# Fitting a minibinder to 2-C-methyl-D-erythritol 2,4-cyclodiphosphate synthase

The starting design is a 63-residue minibinder that lays its first and third helices against its target, 2-C-methyl-D-erythritol 2,4-cyclodiphosphate synthase from a Marinimicrobia bacterium. All structures here are models, and all binding outcomes are predictions drawn from them, not measurements.

Target: MNFRVGNGIDCHKLVPNKKLILGGVLVDSNLGLEGHSDGDAVIHAIVDSMLGALSLGDIGTFFPSEDEQWENANSSIFLKFAHKKINEFDFIVNNIDITIILQSPSLKKYIYDIRNNISNLLNINIDCISVKATTTDKLGFIGENKGLVALVSTLLVNNGN

Starting design: QTAQETMVDLIYTYETFKRNGEDFDSPEEFDEAVDEFFDEYFEEHGLGEEMREKIRRFKERRQ

Modelled complex:
Amino acid sequence: MNFRVGNGIDCHKLVPNKKLILGGVLVDSNLGLEGHSDGDAVIHAIVDSMLGALSLGDIGTFFPSEDEQWENANSSIFLKFAHKKINEFDFIVNNIDITIILQSPSLKKYIYDIRNNISNLLNINIDCISVKATTTDKLGFIGENKGLVALVSTLLVNNGN
Amino acid sequence: QTAQETMVDLIYTYETFKRNGEDFDSPEEFDEAVDEFFDEYFEEHGLGEEMREKIRRFKERRQ
């Protein structure tokens, strides 16, 4: 049985008049994410972790941020790409561990929905998806609500051919 | 499926060609196979010039 670990980190600005979408789930907030596509830092970091586990680069390798065609794209399309790519290499997702670092709002009531959405997108058991949220105790740009970070570790396992 | 989803499928297909490029006798044969596939795909799906330009730009950036 062969395993591959990948890590993804994604940082986005929090700005007014944008939606806050995390793991495909709309979070009620006065601030939303600026960036590539719909700005979903969680999905982007998951994609980066999956591609990274196979030494294939990151999301920008295939979907550059300067390419206007991805503006407002639903980030799930990039996750589908990464999922298909790992299967091409005979790997499946064993588990994913997600940390979302933001000062506000609290994500407590959204954790299950984020896990559920990602498990459905990857067609894996929800017990394989862990989502945690933490603040920086008001320190730095995250603590000042200027941005957030998603950090993801993904373990891939060889499908046994 | 949406235009964005179609473009993701085309990018995936191009990357698969690129990965399998060692199966072609020359770079010229590889380029020809890629062009033939995309020409057939665009005809089959009724895709227009805008989509062709997007994939052309992607191919240029990936080289």
């Amino acid at each position: 049985m062969n395993f591959r670990v990948g890590n993804g980190i994604d940082c986005h600005k929090l700005v007014p008049n944008k939606k806050l979408i995390l793991g495909g789930v709309l979070v009620d907030s006065n601030l939303g994410l600026e960036g590539h596509s719909d700005g979903d830092a969680v999905i982007h970091a998951i994609v980066d972790s999956m591609l990274g586990a196979l030494s294939l680069g990151d999301i920008g390798t295939f979907f550059p941020s300067e390419d206007e065609q991805w503006e407002n794209a639903n980030s799930s399309i990039f996750l589908k790409f990464a999922h298909k790519k790992i299967n091409e290499f005979d790997f499946i997702v064993n588990n994913i561990d997600i940390t979302i670092i933001l000062q506000s709002p609290s994500l407590k009531k959204y954790i299950y929905d984020i896990r559920n959405n990602i498990s459905n997108l990857l067609n894996i058991n929800i017990d394989c998806i862990s989502v945690k949220a933490t603040t920086t105790d008001k320190l730095g740009f995250i603590g000042e609500n200027k941005g957030l970070v998603a950090l993801v570790s993904t373990l891939l396992v060889n499908n046994g051919n | 499926q949406t235009a964005q989803e179609t473009m993701v499928d085309l990018i995936y297909t191009y990357e698969t060609f690129k990965r399998n490029g060692e199966d072609f006798d020359s770079p010229e044969e590889f380029d020809e196979a890629v062009d033939e596939f995309f020409d057939e795909y665009f005809e089959e799906h009724g895709l227009g010039e805008e989509m062709r330009e997007k994939i052309r730009r992607f191919k240029e950036r990936r080289q």

On binder helix 1, Q4, M7, V8 and I11 gather around target W70, while Y12 and R19 reach target E88. On binder helix 3, K54 rests against target Q69, F58 meets target F62, and R61 forms a salt bridge with target D67. This design is the current lead, and each new design changes whichever binder leads at the time.

## Contacts along both helices

Problem: Suppose someone swaps in K54→T + F58→A + R61→I. Is that an upgrade for binding?

Solution: No, it is a large predicted downgrade. The changes shorten the side chains facing target Q69 and F62 and remove the charge that pairs with target D67. The complex cannot be modeled reliably, so these losses are only a plausible explanation.

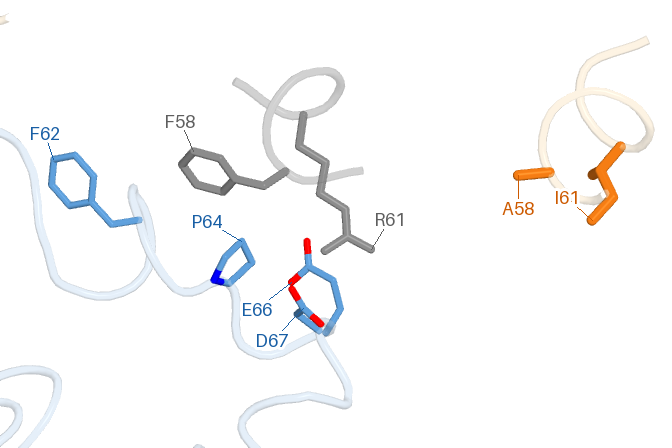
R61→I + F58→A overlaid on the earlier pose near target F62, P64 and D67, with old side chains gray, new ones orange and target residues blue. These views use one predicted model apiece and draw its polar contacts as dashes; only those that persist from model to model count as bonds in the text.

Problem: What does R19→H + K54→R do to the interaction with the target?

Solution: It loosens the predicted interaction greatly. Histidine, shorter than arginine and mostly neutral, is unlikely to keep the salt bridge to target E88, and arginine brings a broader tip toward target Q69. No dependable placement emerges to show which matters.

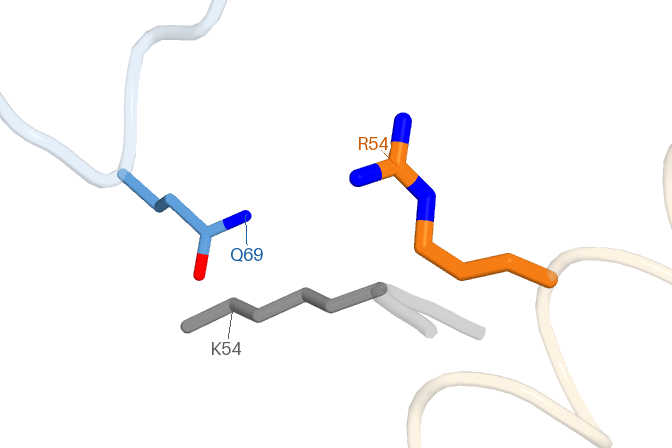
K54→R overlaid on the earlier pose beside target Q69.

Problem: For M7→Q + R62→H, which way, if any, does binding move?

Solution: Downward: predicted binding deteriorates sharply. Binder M7 lies against target W70, whereas binder R62 only grazes target T61 and F62. A polar amide may suit the tryptophan ring less well than methionine does, but the new arrangement is too uncertain to tell.

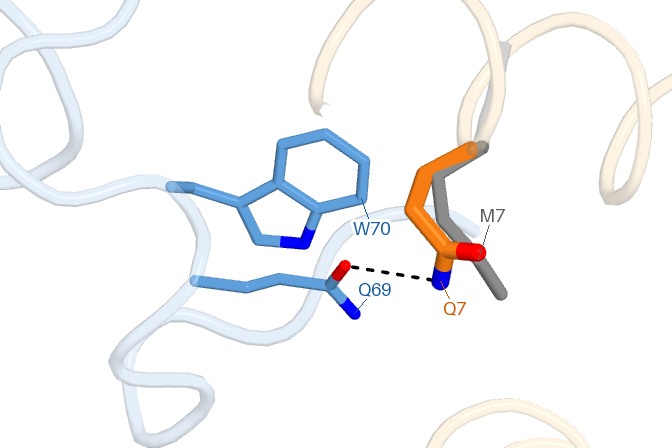
M7→Q beside target Q69 and W70.

## Helix 1 and the charged patch

Problem: Would Y12→F + T16→S + R19→E be an upgrade?

Solution: Yes, a predicted upgrade, and this becomes the current lead. Binder F12 loses tyrosine's hydrogen bond to target E88 but stays against target F81, K84 and K85. Binder S16 now hydrogen-bonds to that glutamate, which threonine hardly reaches. Position 19 trades a salt bridge with target E88 for one with target K85, though its negative charge sits near target E88. The reorganized network seems to fit better, but no change can be credited alone.

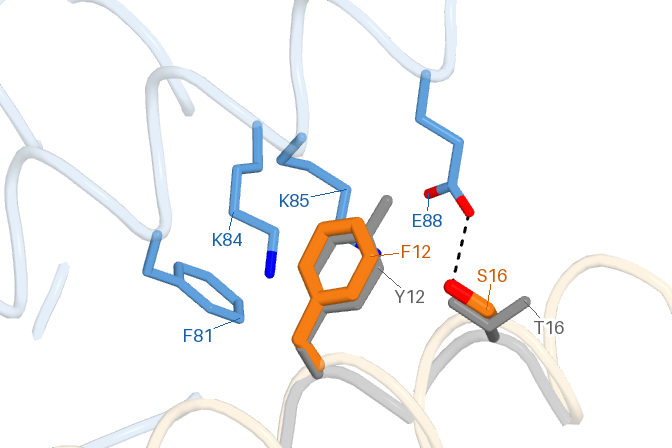
Y12→F + T16→S against target F81, K84, K85 and E88.

## Around helix 3

Problem: What does K54→T + F58→V do to the interaction?

Solution: It is predicted to loosen it severely. Both replacements are short and branched, and may fail to reach target Q69 and F62 as lysine and phenylalanine do. The model offers no trustworthy pose in which to check.

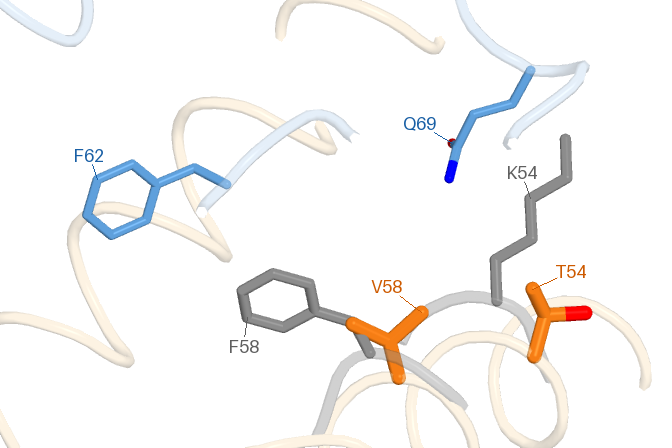
K54→T + F58→V overlaid on the earlier pose near target F62 and Q69.

Problem: In which direction, if any, does E19→W + F58→M + R61→Y take binding?

Solution: Downward: predicted binding weakens. Binder W19 still touches target F89 but cannot form the salt bridge to target K85, and M58 lets go of target F62. Binder Q4 and K54 also lose contact with target W70 and Q69, respectively. Binder Y61 settles on target P64 and binder R62 gains a hydrogen bond to the target backbone, apparently too little compensation.

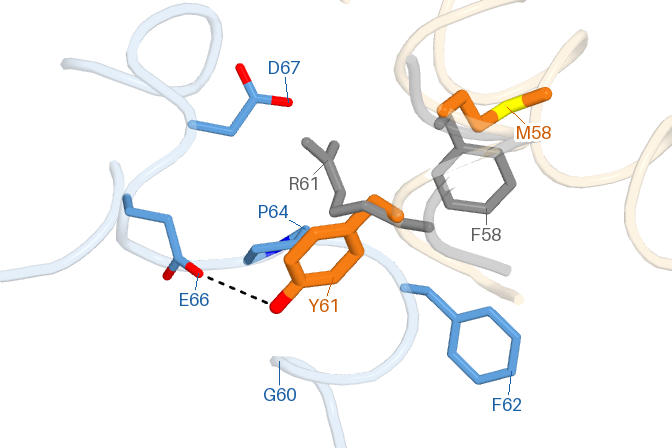
F58→M + R61→Y near target G60, F62, P64 and D67.

Problem: Suppose the changes are I55→L + Q63→R. Is that an upgrade?

Solution: Yes, the prediction improves, and both changes join the current lead. Neither position holds a steady contact with the target before or after, so the contacts do not explain the gain. Leucine generally favors helices more than isoleucine does, which might steady helix 3.

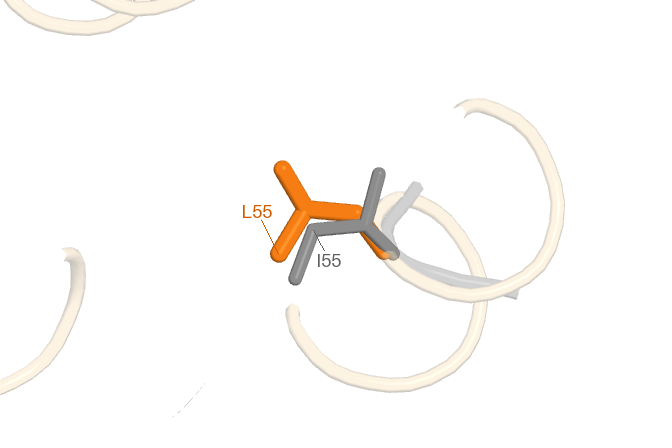
I55→L, with no target residue close enough to draw.

## The target's aromatic surface

Problem: How does M7→V + V8→Y affect the interaction?

Solution: It loosens it drastically in the prediction. In the current lead, V8 nestles among target F63, W70, I77 and F81. Tyrosine is probably too large for that space, while valine at position 7 has less reach toward target W70. With no convincing pose, both ideas remain inferences.

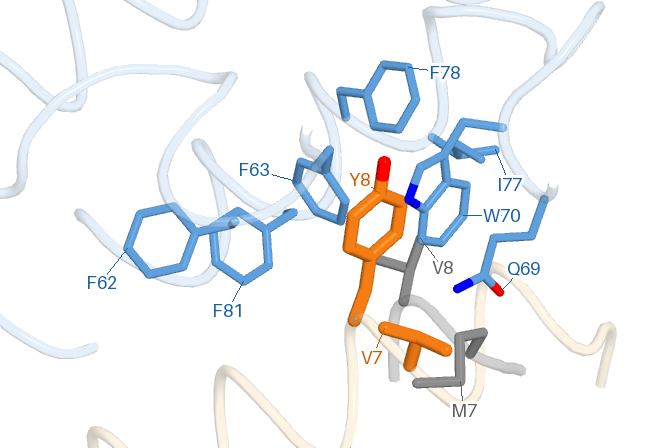
M7→V + V8→Y overlaid on the earlier pose among target F63, W70, I77 and F81.

Problem: For F12→V + F58→W, what is the direction of any shift in binding?

Solution: Downward: predicted binding falls steeply. Binder V12 keeps contact with target F81 and K84 but loses target K85 and E88. Binder W58 hydrogen-bonds to the backbone of target F62 in place of phenylalanine's snug contact. One new hydrogen bond seems a poor trade for reduced packing at two sites.

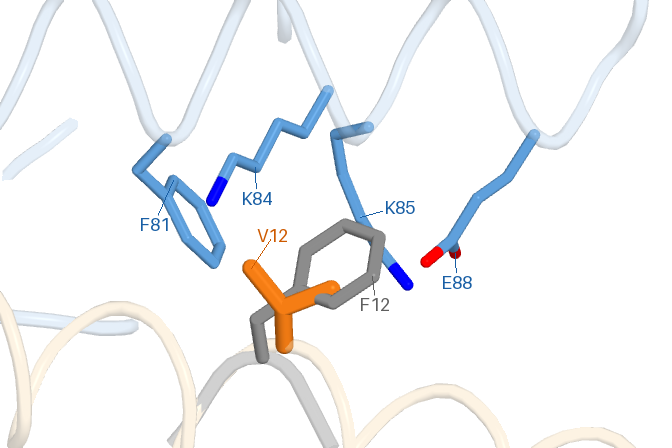
F12→V facing target F81, K84, K85 and E88.

## The end of helix 3 and positions off the interface

Problem: Would swapping in F58→H + R61→Y be an upgrade?

Solution: Yes, a predicted upgrade, making this the current lead. Binder H58 keeps a flat ring against target F62. Position 61 gives up its salt bridge to target D67, stays on target P64, and adds contact with target T61 and a hydrogen bond to the backbone of target G60. The two rings may fit this stretch more closely, though their contributions are not separated.

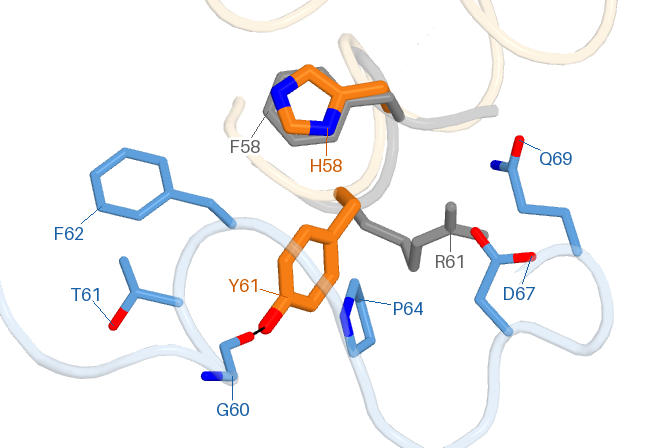
F58→H + R61→Y near target G60, T61, F62, P64 and D67.

Problem: What does E40→G + Y61→R do to the interaction?

Solution: Nothing notable; the predicted interaction holds, and the current lead stays. Position 40, on helix 2, has no lasting target contact either way. Binder R61 still rests on target P64 and hydrogen-bonds to the backbone of target T61 and F62 instead of G60, which may be an even exchange.

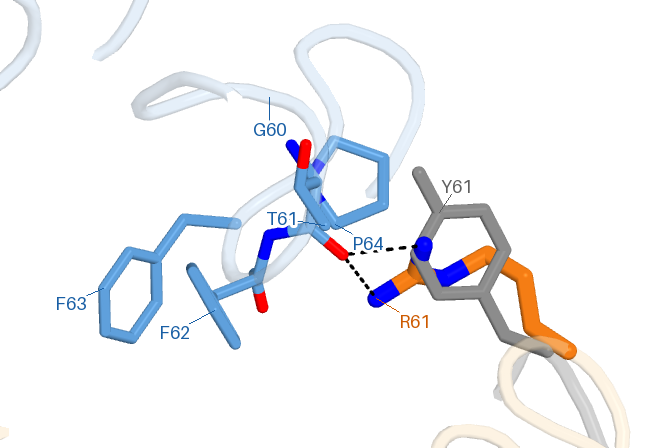
Y61→R beside target G60, T61, F62 and P64.

Problem: Which way, if any, does binding go with D23→L + Y61→R?

Solution: Downward, and by a wide predicted margin. The binder shifts, and position 61 loses its hold on target G60, T61 and P64. Since arginine is tolerated in the previous design, suspicion falls on D23→L in helix 1. That position has no steady target contact, so any effect is presumably indirect.

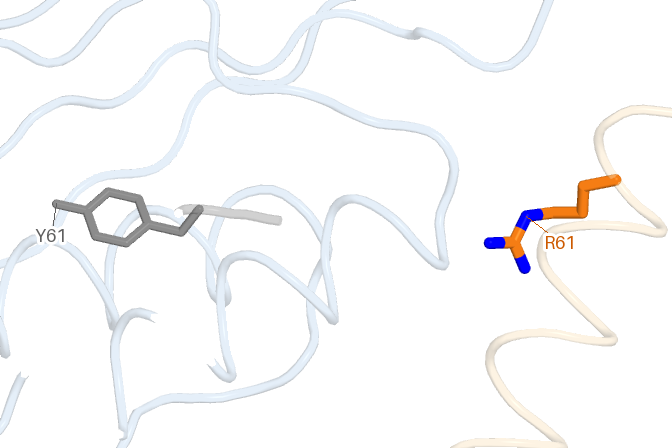
Y61→R with the old binder overlaid on the new pose and no target residue close enough to draw.

## Across the binding face and behind it

Problem: Suppose someone introduces M7→V + I11→A + E15→F. Is that an upgrade?

Solution: No, it is a major predicted downgrade. Shrinking binder M7 and I11 probably uncovers target W70 and F63, while position 15 brings a bulky ring to where glutamate meets target F62. The binder cannot be placed with confidence, leaving the cause unresolved.

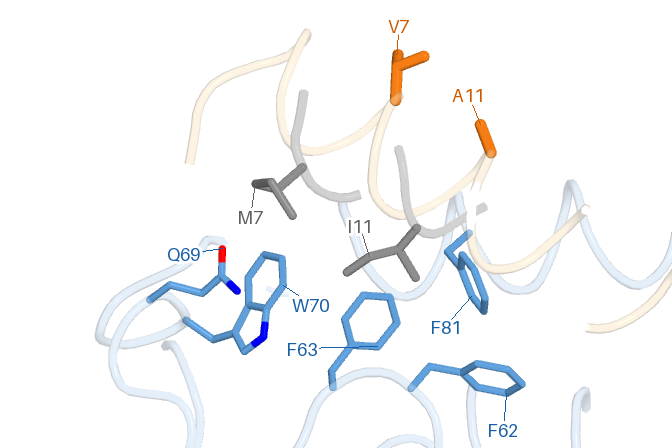
M7→V + I11→A overlaid on the earlier pose near target F62, F63 and W70.

Problem: What happens to the interaction with F38→M + Y61→R?

Solution: It is predicted to loosen. Position 61 keeps target P64 and moves its backbone hydrogen bond from target G60 to T61. Position 38, on helix 2, has no steady target partner. Losing its ring might disturb the binder's own packing, but the contacts give no clear answer.

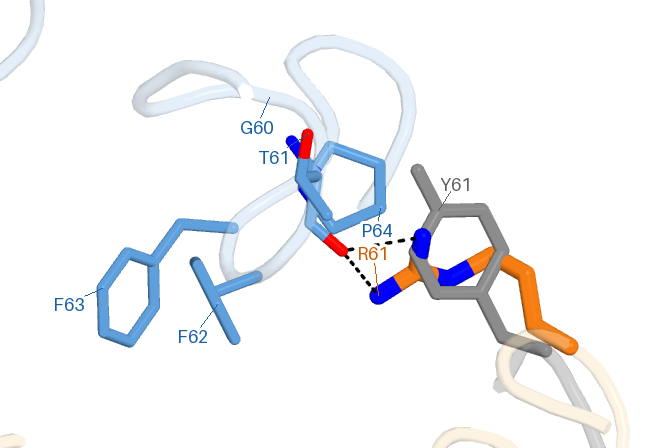
Y61→R near target G60, T61, F62 and P64.

Problem: For F12→E + S16→Y + Y61→R, does binding move up, down or neither?

Solution: Down: predicted binding deteriorates. Binder E12 forms salt bridges with target K84 and K85 but sits near the like-charged target E88, and binder D9 loses its own bridge to target K84. Binder Y16 leans on target E88 without serine's hydrogen bond, and Q4 slips off target W70. Binder R61 still engages the target backbone, so the cost plausibly lies on helix 1.

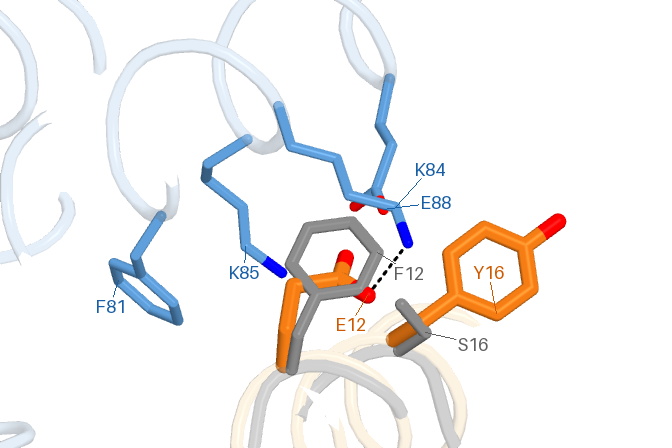
F12→E + S16→Y facing target F81, K84, K85 and E88.

Problem: Would E15→I + H58→E be an upgrade?

Solution: No, the predicted downgrade is large. Binder E15 and H58 both touch target F62 in the current lead. Replacing the ring with a carboxylate, and the flexible glutamate with a branched side chain, may spoil that shared contact, although no reliable pose is available to confirm it.

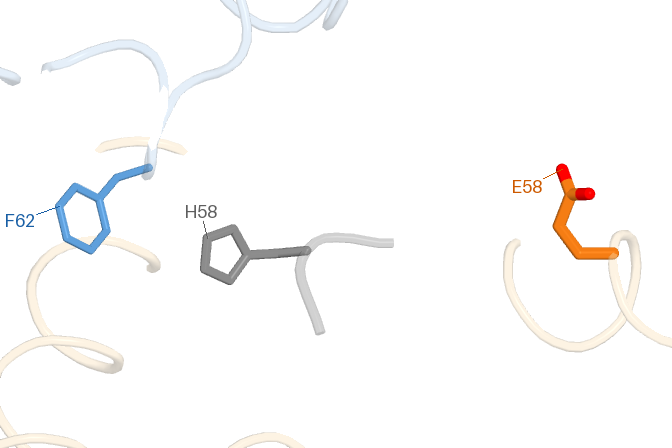
H58→E overlaid on the earlier pose beside target F62.

## The whole interface

The best design overall carries Y12→F + T16→S + R19→E + I55→L + F58→H + R61→Y + Q63→R. Its predicted binding is far better than that of the starting design, and its interface is modeled with confidence.

Best design: QTAQETMVDLIFTYESFKENGEDFDSPEEFDEAVDEFFDEYFEEHGLGEEMREKLRRHKEYRR

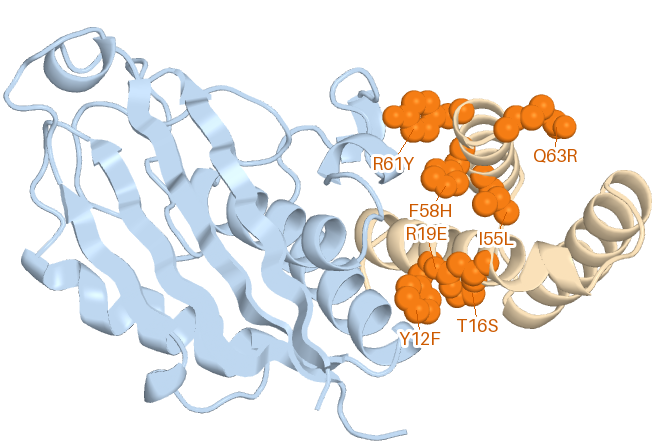
The whole final complex, with the target pale blue, the binder pale orange and side chains that differ from the start as orange spheres.

On helix 1, the predictions favor nonpolar side chains of matched size over target F63 and W70: binder M7, a compact V8 and I11, flanked by Q4. Farther along, they favor phenylalanine at 12 against target F81, surrounded by polar partners: binder D9 for target K84, a small S16 for target E88, and E19 for target K85.

On helix 3, they favor keeping K54 against target Q69 and a modest ring at 58, histidine or phenylalanine, which shares target F62 with binder E15. Position 61 suits a side chain that can lie on target P64 and hydrogen-bond to the nearby backbone, as tyrosine does and arginine sometimes can. Binder L55 and R63 are favored as a pair, despite having no steady target contact.

The predictions disfavor designs that shrink positions 7, 11 or 12, enlarge position 8, remove or enlarge the ring at 58, or trade the ring at 12 for a charge. They also suggest caution with binder D23 and F38, away from the contacts. Because every design combines changes, these preferences are inferences from patterns across designs.